# A minibinder for a clostridial rubrerythrin-domain protein

The binder covers a mostly helical face of its target, a rubrerythrin diiron-binding domain-containing protein from Clostridia. This surface mixes nonpolar side chains with several glutamates and takes in a short loop and the N-terminus. The binder is a 63-residue miniprotein that meets it with two helices. However plausible they look, the structures and binding effects described here are only predictions, not measurements.

Target sequence: MNALEFAVKMELEGEQYYREQAEINKDTSLHTVFQMLADDERMHAKILEQKAKKLDYTLEPNETLATAKHVFSNKDSVKSEIKVIPGQIDVYRAALENERESINLYEKYASEATDDEARILFNYLIQQEKEHYSIIDELVTLLSHSEEWVENAEFGVRKDY

Starting binder: NKDNKLIPKQFPFFFGKAASRAAFIIEQSGGNLSEEELKDVERLVKNMAKLLKKFEKFLKKIQ

Folding the sequences together gives this model.
């Protein structure tokens, strides 16, 4: 499996995860956020597939981060909606680490790129995944207790995450 | 608790993703990892261990 084929696989799996999260959150303000995250992952997979096939593609800005910020501006509503699903914060922390690894992957690919088109593509994807990281990081922050954040940040072996 | 079942498949899912990324790095290196690649694999393995521990704790909680 080459690098582009692996990247397509990872983006399609990310779409699957975010689609499932959208369904779980169908009756909450997070539904739109997760649907847009899933749509972004599908678009990334399509662009990577077109690159692998040496087809033309476009790199378009999107409104995912701006929409998520608007949803998160109503913090009390978001917190109350998520408390119905116990343990969900640990799943979001896992998603956060997955976004981190996608950033690392694309940074490696950008650094190894030998042509401008590939470098432009991977830099676009890095920015996209950084925006996804920011969205999930805010969600984790909204749900975290102070003691959990302090324990996770200072003493990595005392509590998972 | 009616919500306990929402988590079990997500933990194995992210465990599998971390395992796939580690396997890809090792495969592409031909088993001869650079210092940076070794650090990446170690981080992925640590994440996998954390996910297993979280999943085990969750399963005990719903039993």
């Amino acid at each position: 499996m080459n690098a582009l084929e692996f990247a397509v696989k990872m983006e399609l799996e990310g779409e699957q995860y975010y689609r499932e999260q959208a369904e779980i959150n169908k009756d909450t303000s997070l539904h739109t956020v997760f649907q847009m995250l899933a749509d972004d992952e599908r678009m990334h997979a399509k662009i990577l597939e077109q690159k692998a096939k040496k087809l033309d593609y476009t790199l378009e800005p999107n409104e995912t981060l701006a929409t998520a910020k608007h949803v998160f501006s109503n913090k009390d509503s978001v917190k109350s909606e998520i408390k119905v699903i116990p343990g969900q914060i640990d799943v979001y922390r896992a998603a956060l680490e997955n976004e981190r690894e996608s950033i690392n992957l694309y940074e490696k690919y950008a650094s190894e790129a030998t042509d401008d088109e590939a470098r432009i593509l991977f830099n676009y994807l890095i920015q996209q995944e950084k925006e996804h990281y920011s969205i999930i990081d805010e969600l984790v922050t909204l749900l975290s207790h102070s003691e959990e954040w302090v324990e996770n940040a200072e003493f990595g072996v005392r509590k998972d995450y | 608790n009616k919500d306990n079942k929402l988590i079990p498949k997500q933990f194995p899912f992210f465990f599998g993703k971390a395992a796939s990324r580690a396997a890809f790095i090792i495969e592409q290196s031909g088993g001869n990892l650079s210092e940076e690649e070794l650090k990446d694999v170690e981080r992925l393995v640590k994440n996998m261990a954390k996910l297993l521990k979280k999943f085990e704790k969750f399963l005990k909680k719903i039993q």

Each variant is made from, and compared with, the parent: the best design so far.

## Asn1→Glu/Ser20→Trp/Asn47→Met

This variant is predicted to bind the target much worse. In the parent, binder Asn1 makes no lasting contact, Ser20 grazes target Phe6 and Lys9, and binder Asn47 rests against target Glu97. The variant cannot be placed reliably. Tryptophan may be too bulky here, but its effect cannot be separated from the others.

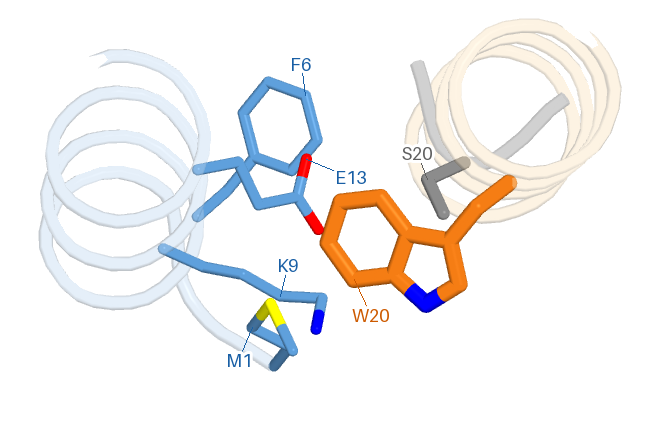
Ser20→Trp near target Phe6, Lys9 and Glu13, with the old side chain gray, the new one orange and target residues blue. These views use one predicted model apiece and draw its polar contacts as dashes; the description keeps to bonds found in a majority of the models.

## Phe13→Pro

The Pro13 form is expected to grip the target far less tightly. Binder Phe13 lies against target Glu13 and Tyr17. Proline removes that aromatic surface and cannot donate a backbone hydrogen bond, probably distorting the first helix. No dependable binding arrangement emerges.

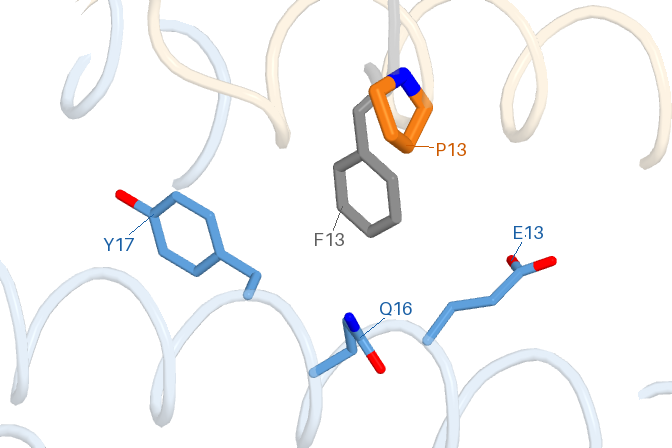
Phe13→Pro beside target Glu13, Gln16 and Tyr17.

## Gln10→Ser/Ala18→Phe/Leu44→Asn

The computed effect on binding is strongly favorable, and this variant becomes the parent. Binder Ala18 had no steady partner, whereas Phe18 reaches target Glu97, Asn98 and Glu101, apparently filling a gap. Binder Asn44 keeps leucine's contact with target Glu101 and adds a hydrogen bond, as suits an amide beside a carboxylate. Binder Ser10 touches target Val91, as glutamine did. The gain belongs to the three edits jointly.

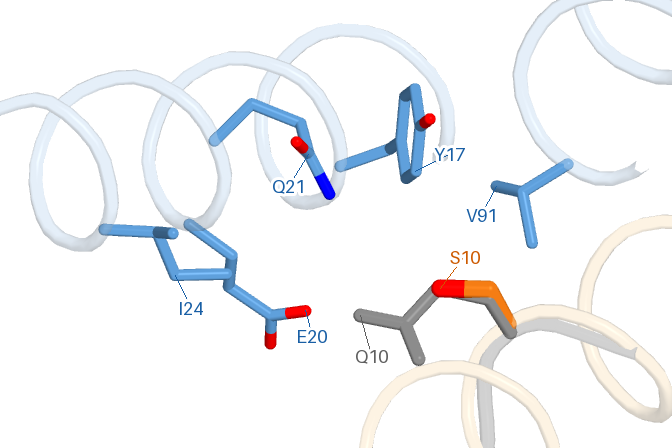
Gln10→Ser among target Tyr17, Glu20, Gln21, Ile24 and Val91.

## Glu37→Leu

The Leu37 variant is predicted to show much weaker binding than the parent. Binder Glu37 forms a salt bridge with target Lys108, which leucine cannot do. Losing that pair is a likely cause, though the variant's placement is too uncertain to inspect.

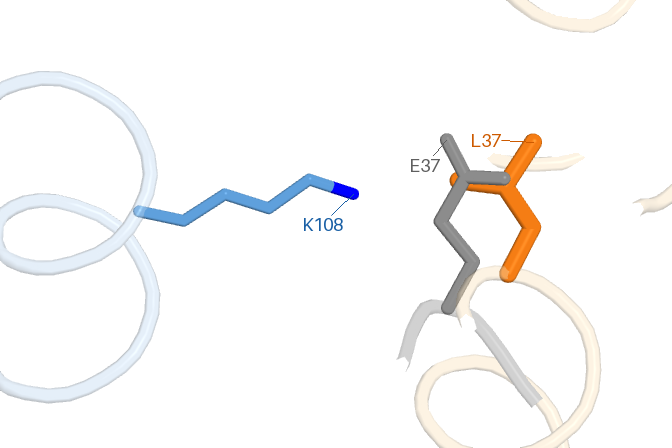
Glu37→Leu opposite target Lys108.

## Phe18→Ile/Asn47→Arg

This variant is modelled as binding much worse. The parent has binder Phe18 and Asn47 both against target Glu97 and Glu101, while the variant finds no convincing position. Isoleucine may lack the ring's reach, and arginine may crowd the same patch.

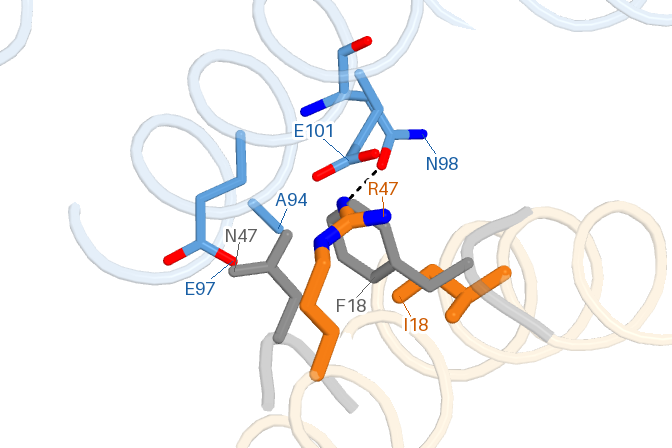
Phe18→Ile/Asn47→Arg near target Ala94, Glu97, Asn98 and Glu101.

## Phe18→Met

The Met18 form has a far looser predicted grip. Methionine touches target Ala94 instead of Glu97, Asn98 and Glu101, and binder Asn47 loses its contacts too. This single edit suggests that hydrophobicity is not enough: the site seems to need a broad, rigid ring.

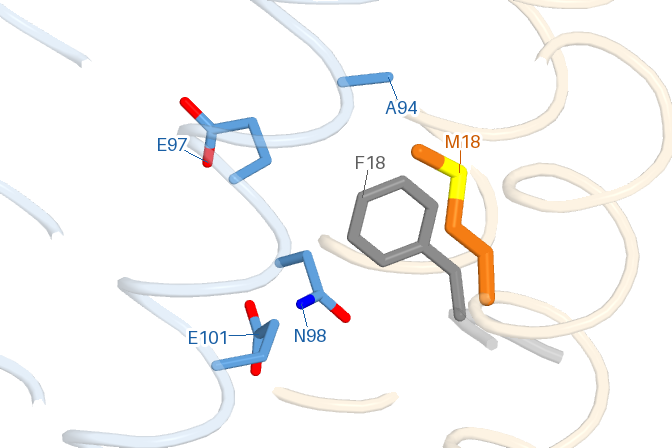
Phe18→Met facing target Ala94, Glu97, Asn98 and Glu101.

## Lys17→Arg/Lys61→Val

These edits are predicted to favor binding, and both pass into the new parent. Binder Arg17 keeps lysine's salt bridge to target Glu13, contact with Asn98 and hydrogen bond to the Met10 backbone, and now also packs against Met10. Binder Val61 meets target Pro86, where lysine made no stable contact. Either addition of packing could explain the improvement.

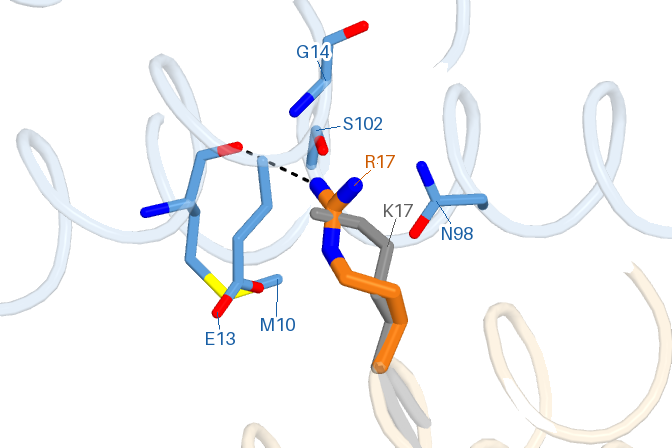
Lys17→Arg among target Met10, Glu13 and Asn98.

## Ile7→Leu/Asn44→Ser

This variant is expected to show much weaker binding than the parent. Binder Leu7 still touches target Ile85 and Gln88 but trades Gly87 for Val91. Binder Ser44 retains the hydrogen bond to target Glu101 without asparagine's packing. Meanwhile, binder Arg21 gives up its hydrogen bonds to target Asn98 and Ser102 and pairs with Glu101. That rearrangement may be costly, but neither edit can be singled out.

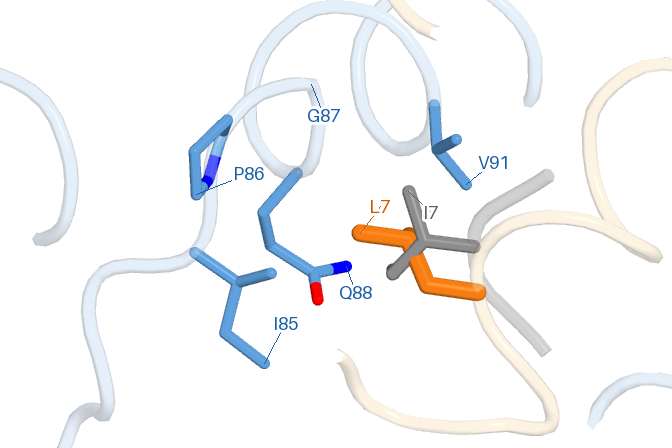
Ile7→Leu beside target Ile85, Gly87, Gln88 and Val91.

## Glu37→Ser/Asn44→His

This variant is computed to bind worse. Binder Ser37 only brushes target Lys108, losing the salt bridge, although it also removes a negative charge near target Glu112. Binder His44 contacts target Glu101 without asparagine's hydrogen bond. Either lost polar interaction could account for the decline.

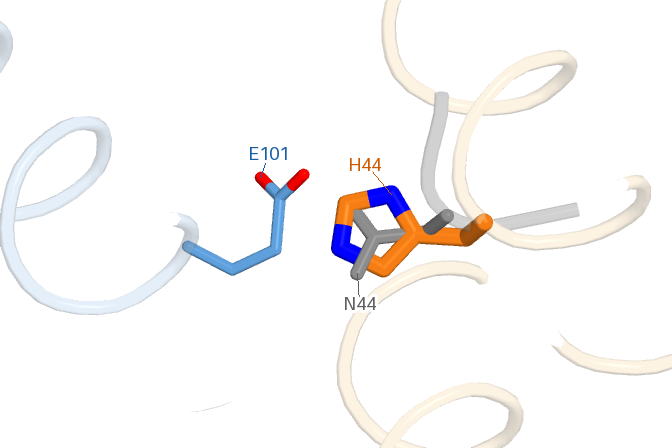
Asn44→His next to target Glu101.

## Asn44→Arg

The Arg44 form is predicted to hold the target far less tightly. Binder Asn44 touches and hydrogen-bonds to target Glu101. Arginine offers a complementary charge, yet yields no trustworthy complex, perhaps because it is too long for the space.

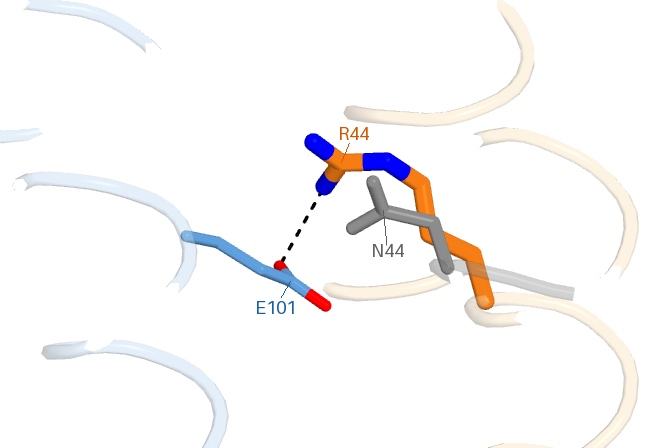
Asn44→Arg next to target Glu101.

## Leu6→Ile/Asn44→Gln

The pair has essentially no effect on predicted binding, so the parent stays. Binder Ile6 keeps target Ile24 but loses Glu20. Binder Gln44 preserves both packing and hydrogen bonding with target Glu101, suggesting that either amide can serve here.

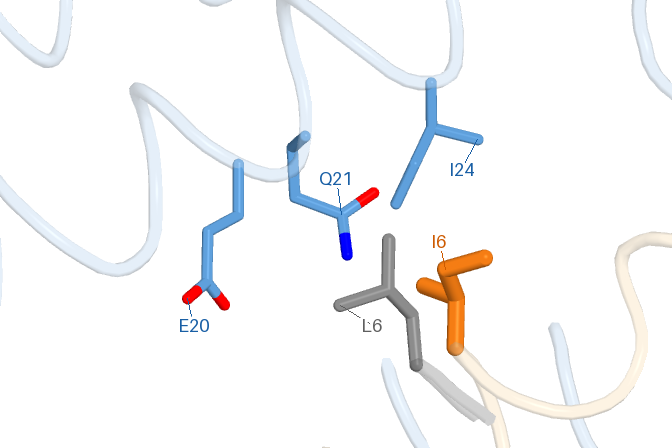
Leu6→Ile near target Glu20, Gln21 and Ile24.

## Lys9→Arg

The Arg9 variant is predicted to bind more strongly than the parent, and replaces it. Both side chains form a salt bridge with target Glu20, but binder Ser10 now touches and hydrogen-bonds to target Tyr17. Arginine's broad guanidinium group may seat this stretch of helix better. The previous variant gained the same Ser10 contacts without improving, so they may not be the whole explanation.

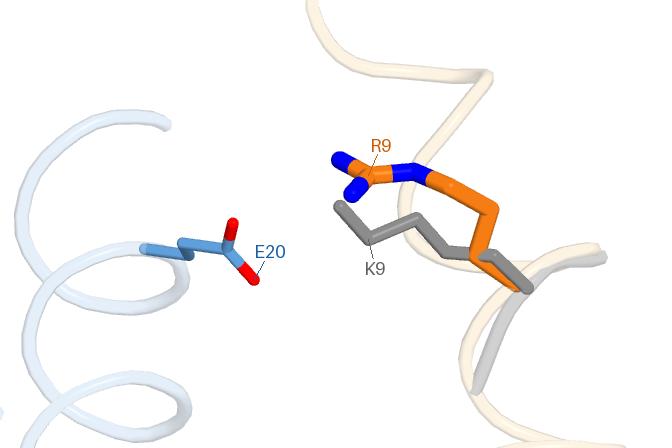
Lys9→Arg opposite target Glu20.

## Phe13→Leu/Arg21→Met/Asn47→Lys

This variant is predicted to bind much worse. Binder Leu13 keeps target Tyr17 but loses Glu13. Binder Met21 gains nonpolar contact with target Phe6 and Met10 but cannot reproduce arginine's hydrogen bonds to Asn98 and Ser102. Binder Lys47 stays against target Glu97. The whole binder shifts, possibly because several anchors change together.

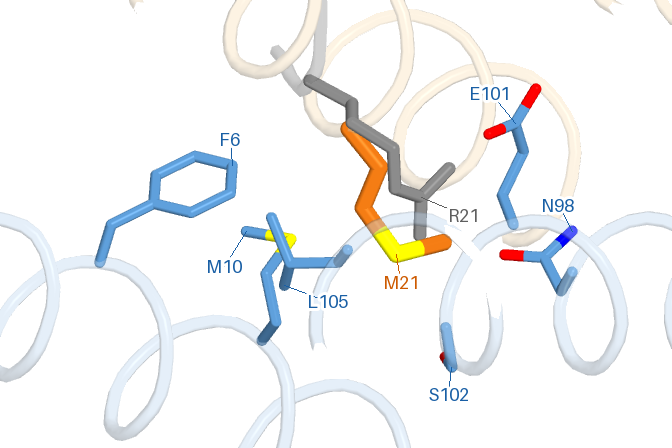
Arg21→Met among target Phe6, Met10, Asn98, Glu101 and Ser102.

## Ser20→Ala

The Ala20 form is expected to grip about as tightly as the parent, and is not kept. Both side chains rest on target Phe6, so the serine hydroxyl appears dispensable.

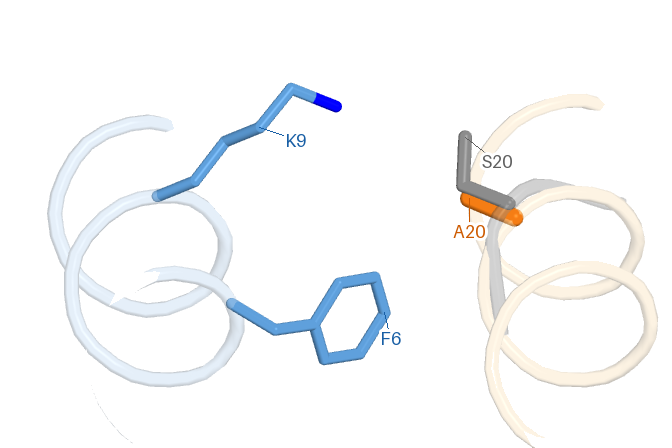
Ser20→Ala beside target Phe6 and Lys9.

## Ser20→Ala/Leu51→Val

The computed effect on binding is roughly neutral, leaving the parent unchanged. Binder Ala20 again keeps target Phe6, while the shorter Val51 scarcely reaches target Ala94, which leucine packed against. That contact seems to contribute little.

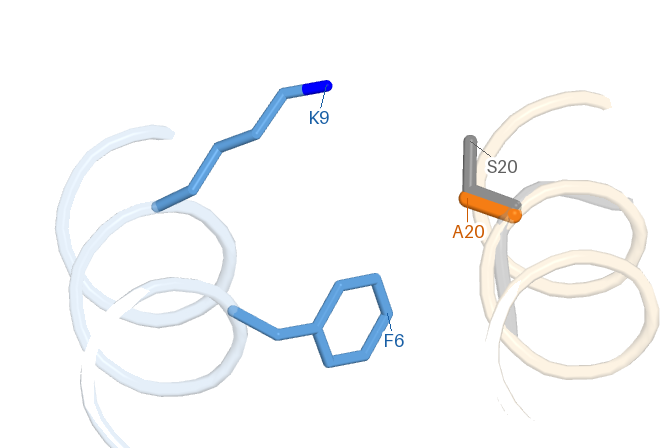
Ser20→Ala with target Phe6 and Lys9.

## Asn47→Lys

The Lys47 variant is expected to show weaker binding than the parent. Binder Asn47 simply touches target Glu97, whereas lysine forms salt bridges with both Glu97 and Glu101. These contacts do not explain the loss. One possibility is that stripping water from the charges costs more than pairing them returns.

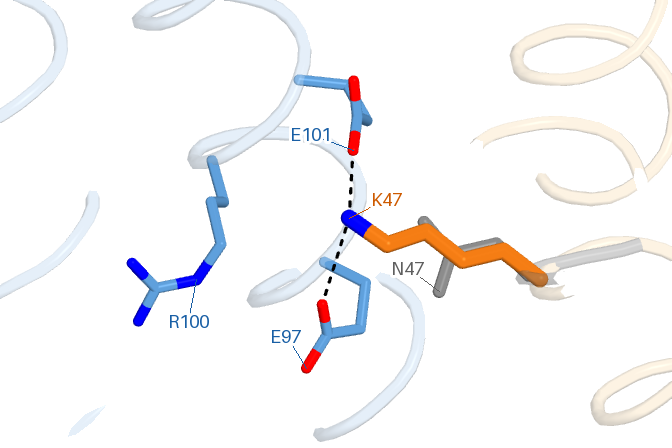
Asn47→Lys near target Glu97, Arg100 and Glu101.

## Arg21→Met/Glu36→Ser/Asn47→Lys

This variant is modelled as binding worse. Binder Met21 exchanges the hydrogen bonds to target Asn98 and Ser102 for contacts with Phe6, Met10 and Leu105. Binder Lys47 again bridges target Glu97 and Glu101, and binder position 36 has no persistent contact either way. Since Asn47→Lys is unfavorable alone, methionine's share is unclear.

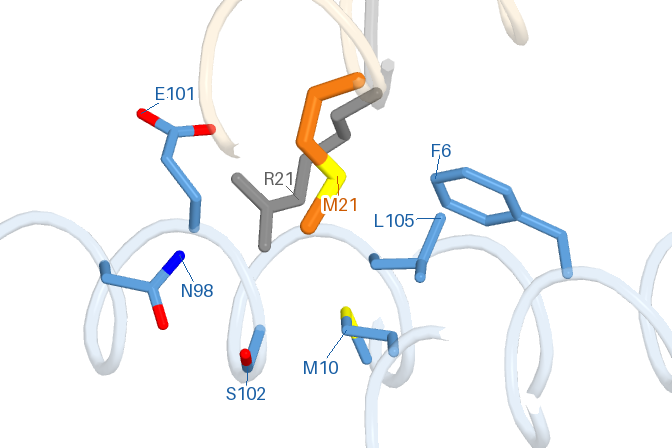
Arg21→Met surrounded by target Phe6, Met10, Asn98, Ser102 and Leu105.

## The final design

The best design is the Lys9→Arg variant, which carries Lys9→Arg/Gln10→Ser/Lys17→Arg/Ala18→Phe/Leu44→Asn/Lys61→Val. It is predicted to bind far better than the starting binder, and its interface is modelled with confidence.

Final binder: NKDNKLIPRSFPFFFGRFASRAAFIIEQSGGNLSEEELKDVERNVKNMAKLLKKFEKFLKVIQ

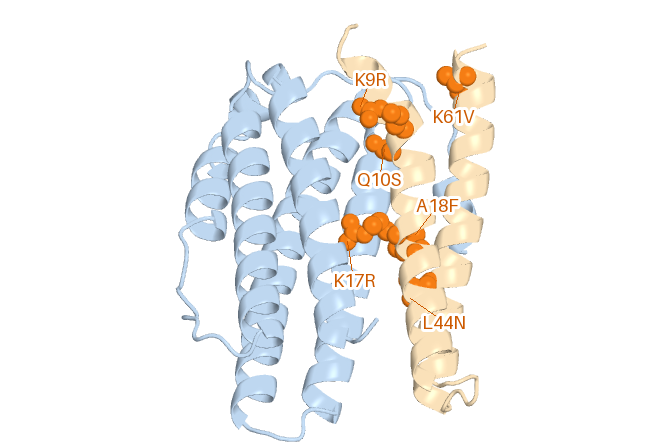
The final complex, with the target pale blue, the binder pale orange and side chains that differ from the start as orange spheres.

## What this target wants from a binder

The predictions favor a first helix rich in aromatic rings and arginines. The clearest case is binder Phe18, lying across target Glu97, Asn98 and Glu101. Binder Phe13 covers target Glu13 and Tyr17, while binder Phe11, Phe14 and Phe24 add packing that no variant tests. Arginine is preferred to lysine at binder position 9, opposite target Glu20. Binder Arg17, at target Glu13, and binder Val61, at target Pro86, are favored as a pair. Binder Arg21 supplies hydrogen bonds to target Asn98 and Ser102, though their value is never isolated.

On the binder's second helix, the predictions favor glutamate at 37, facing target Lys108, an amide at 44, beside target Glu101, and asparagine at 47. Binder positions 6, 20 and 51 appear to tolerate conservative edits. The edits to avoid are proline at 13, methionine and probably isoleucine at 18, leucine at 37, and long, positively charged side chains at 44 or 47, even though target glutamates lie close by.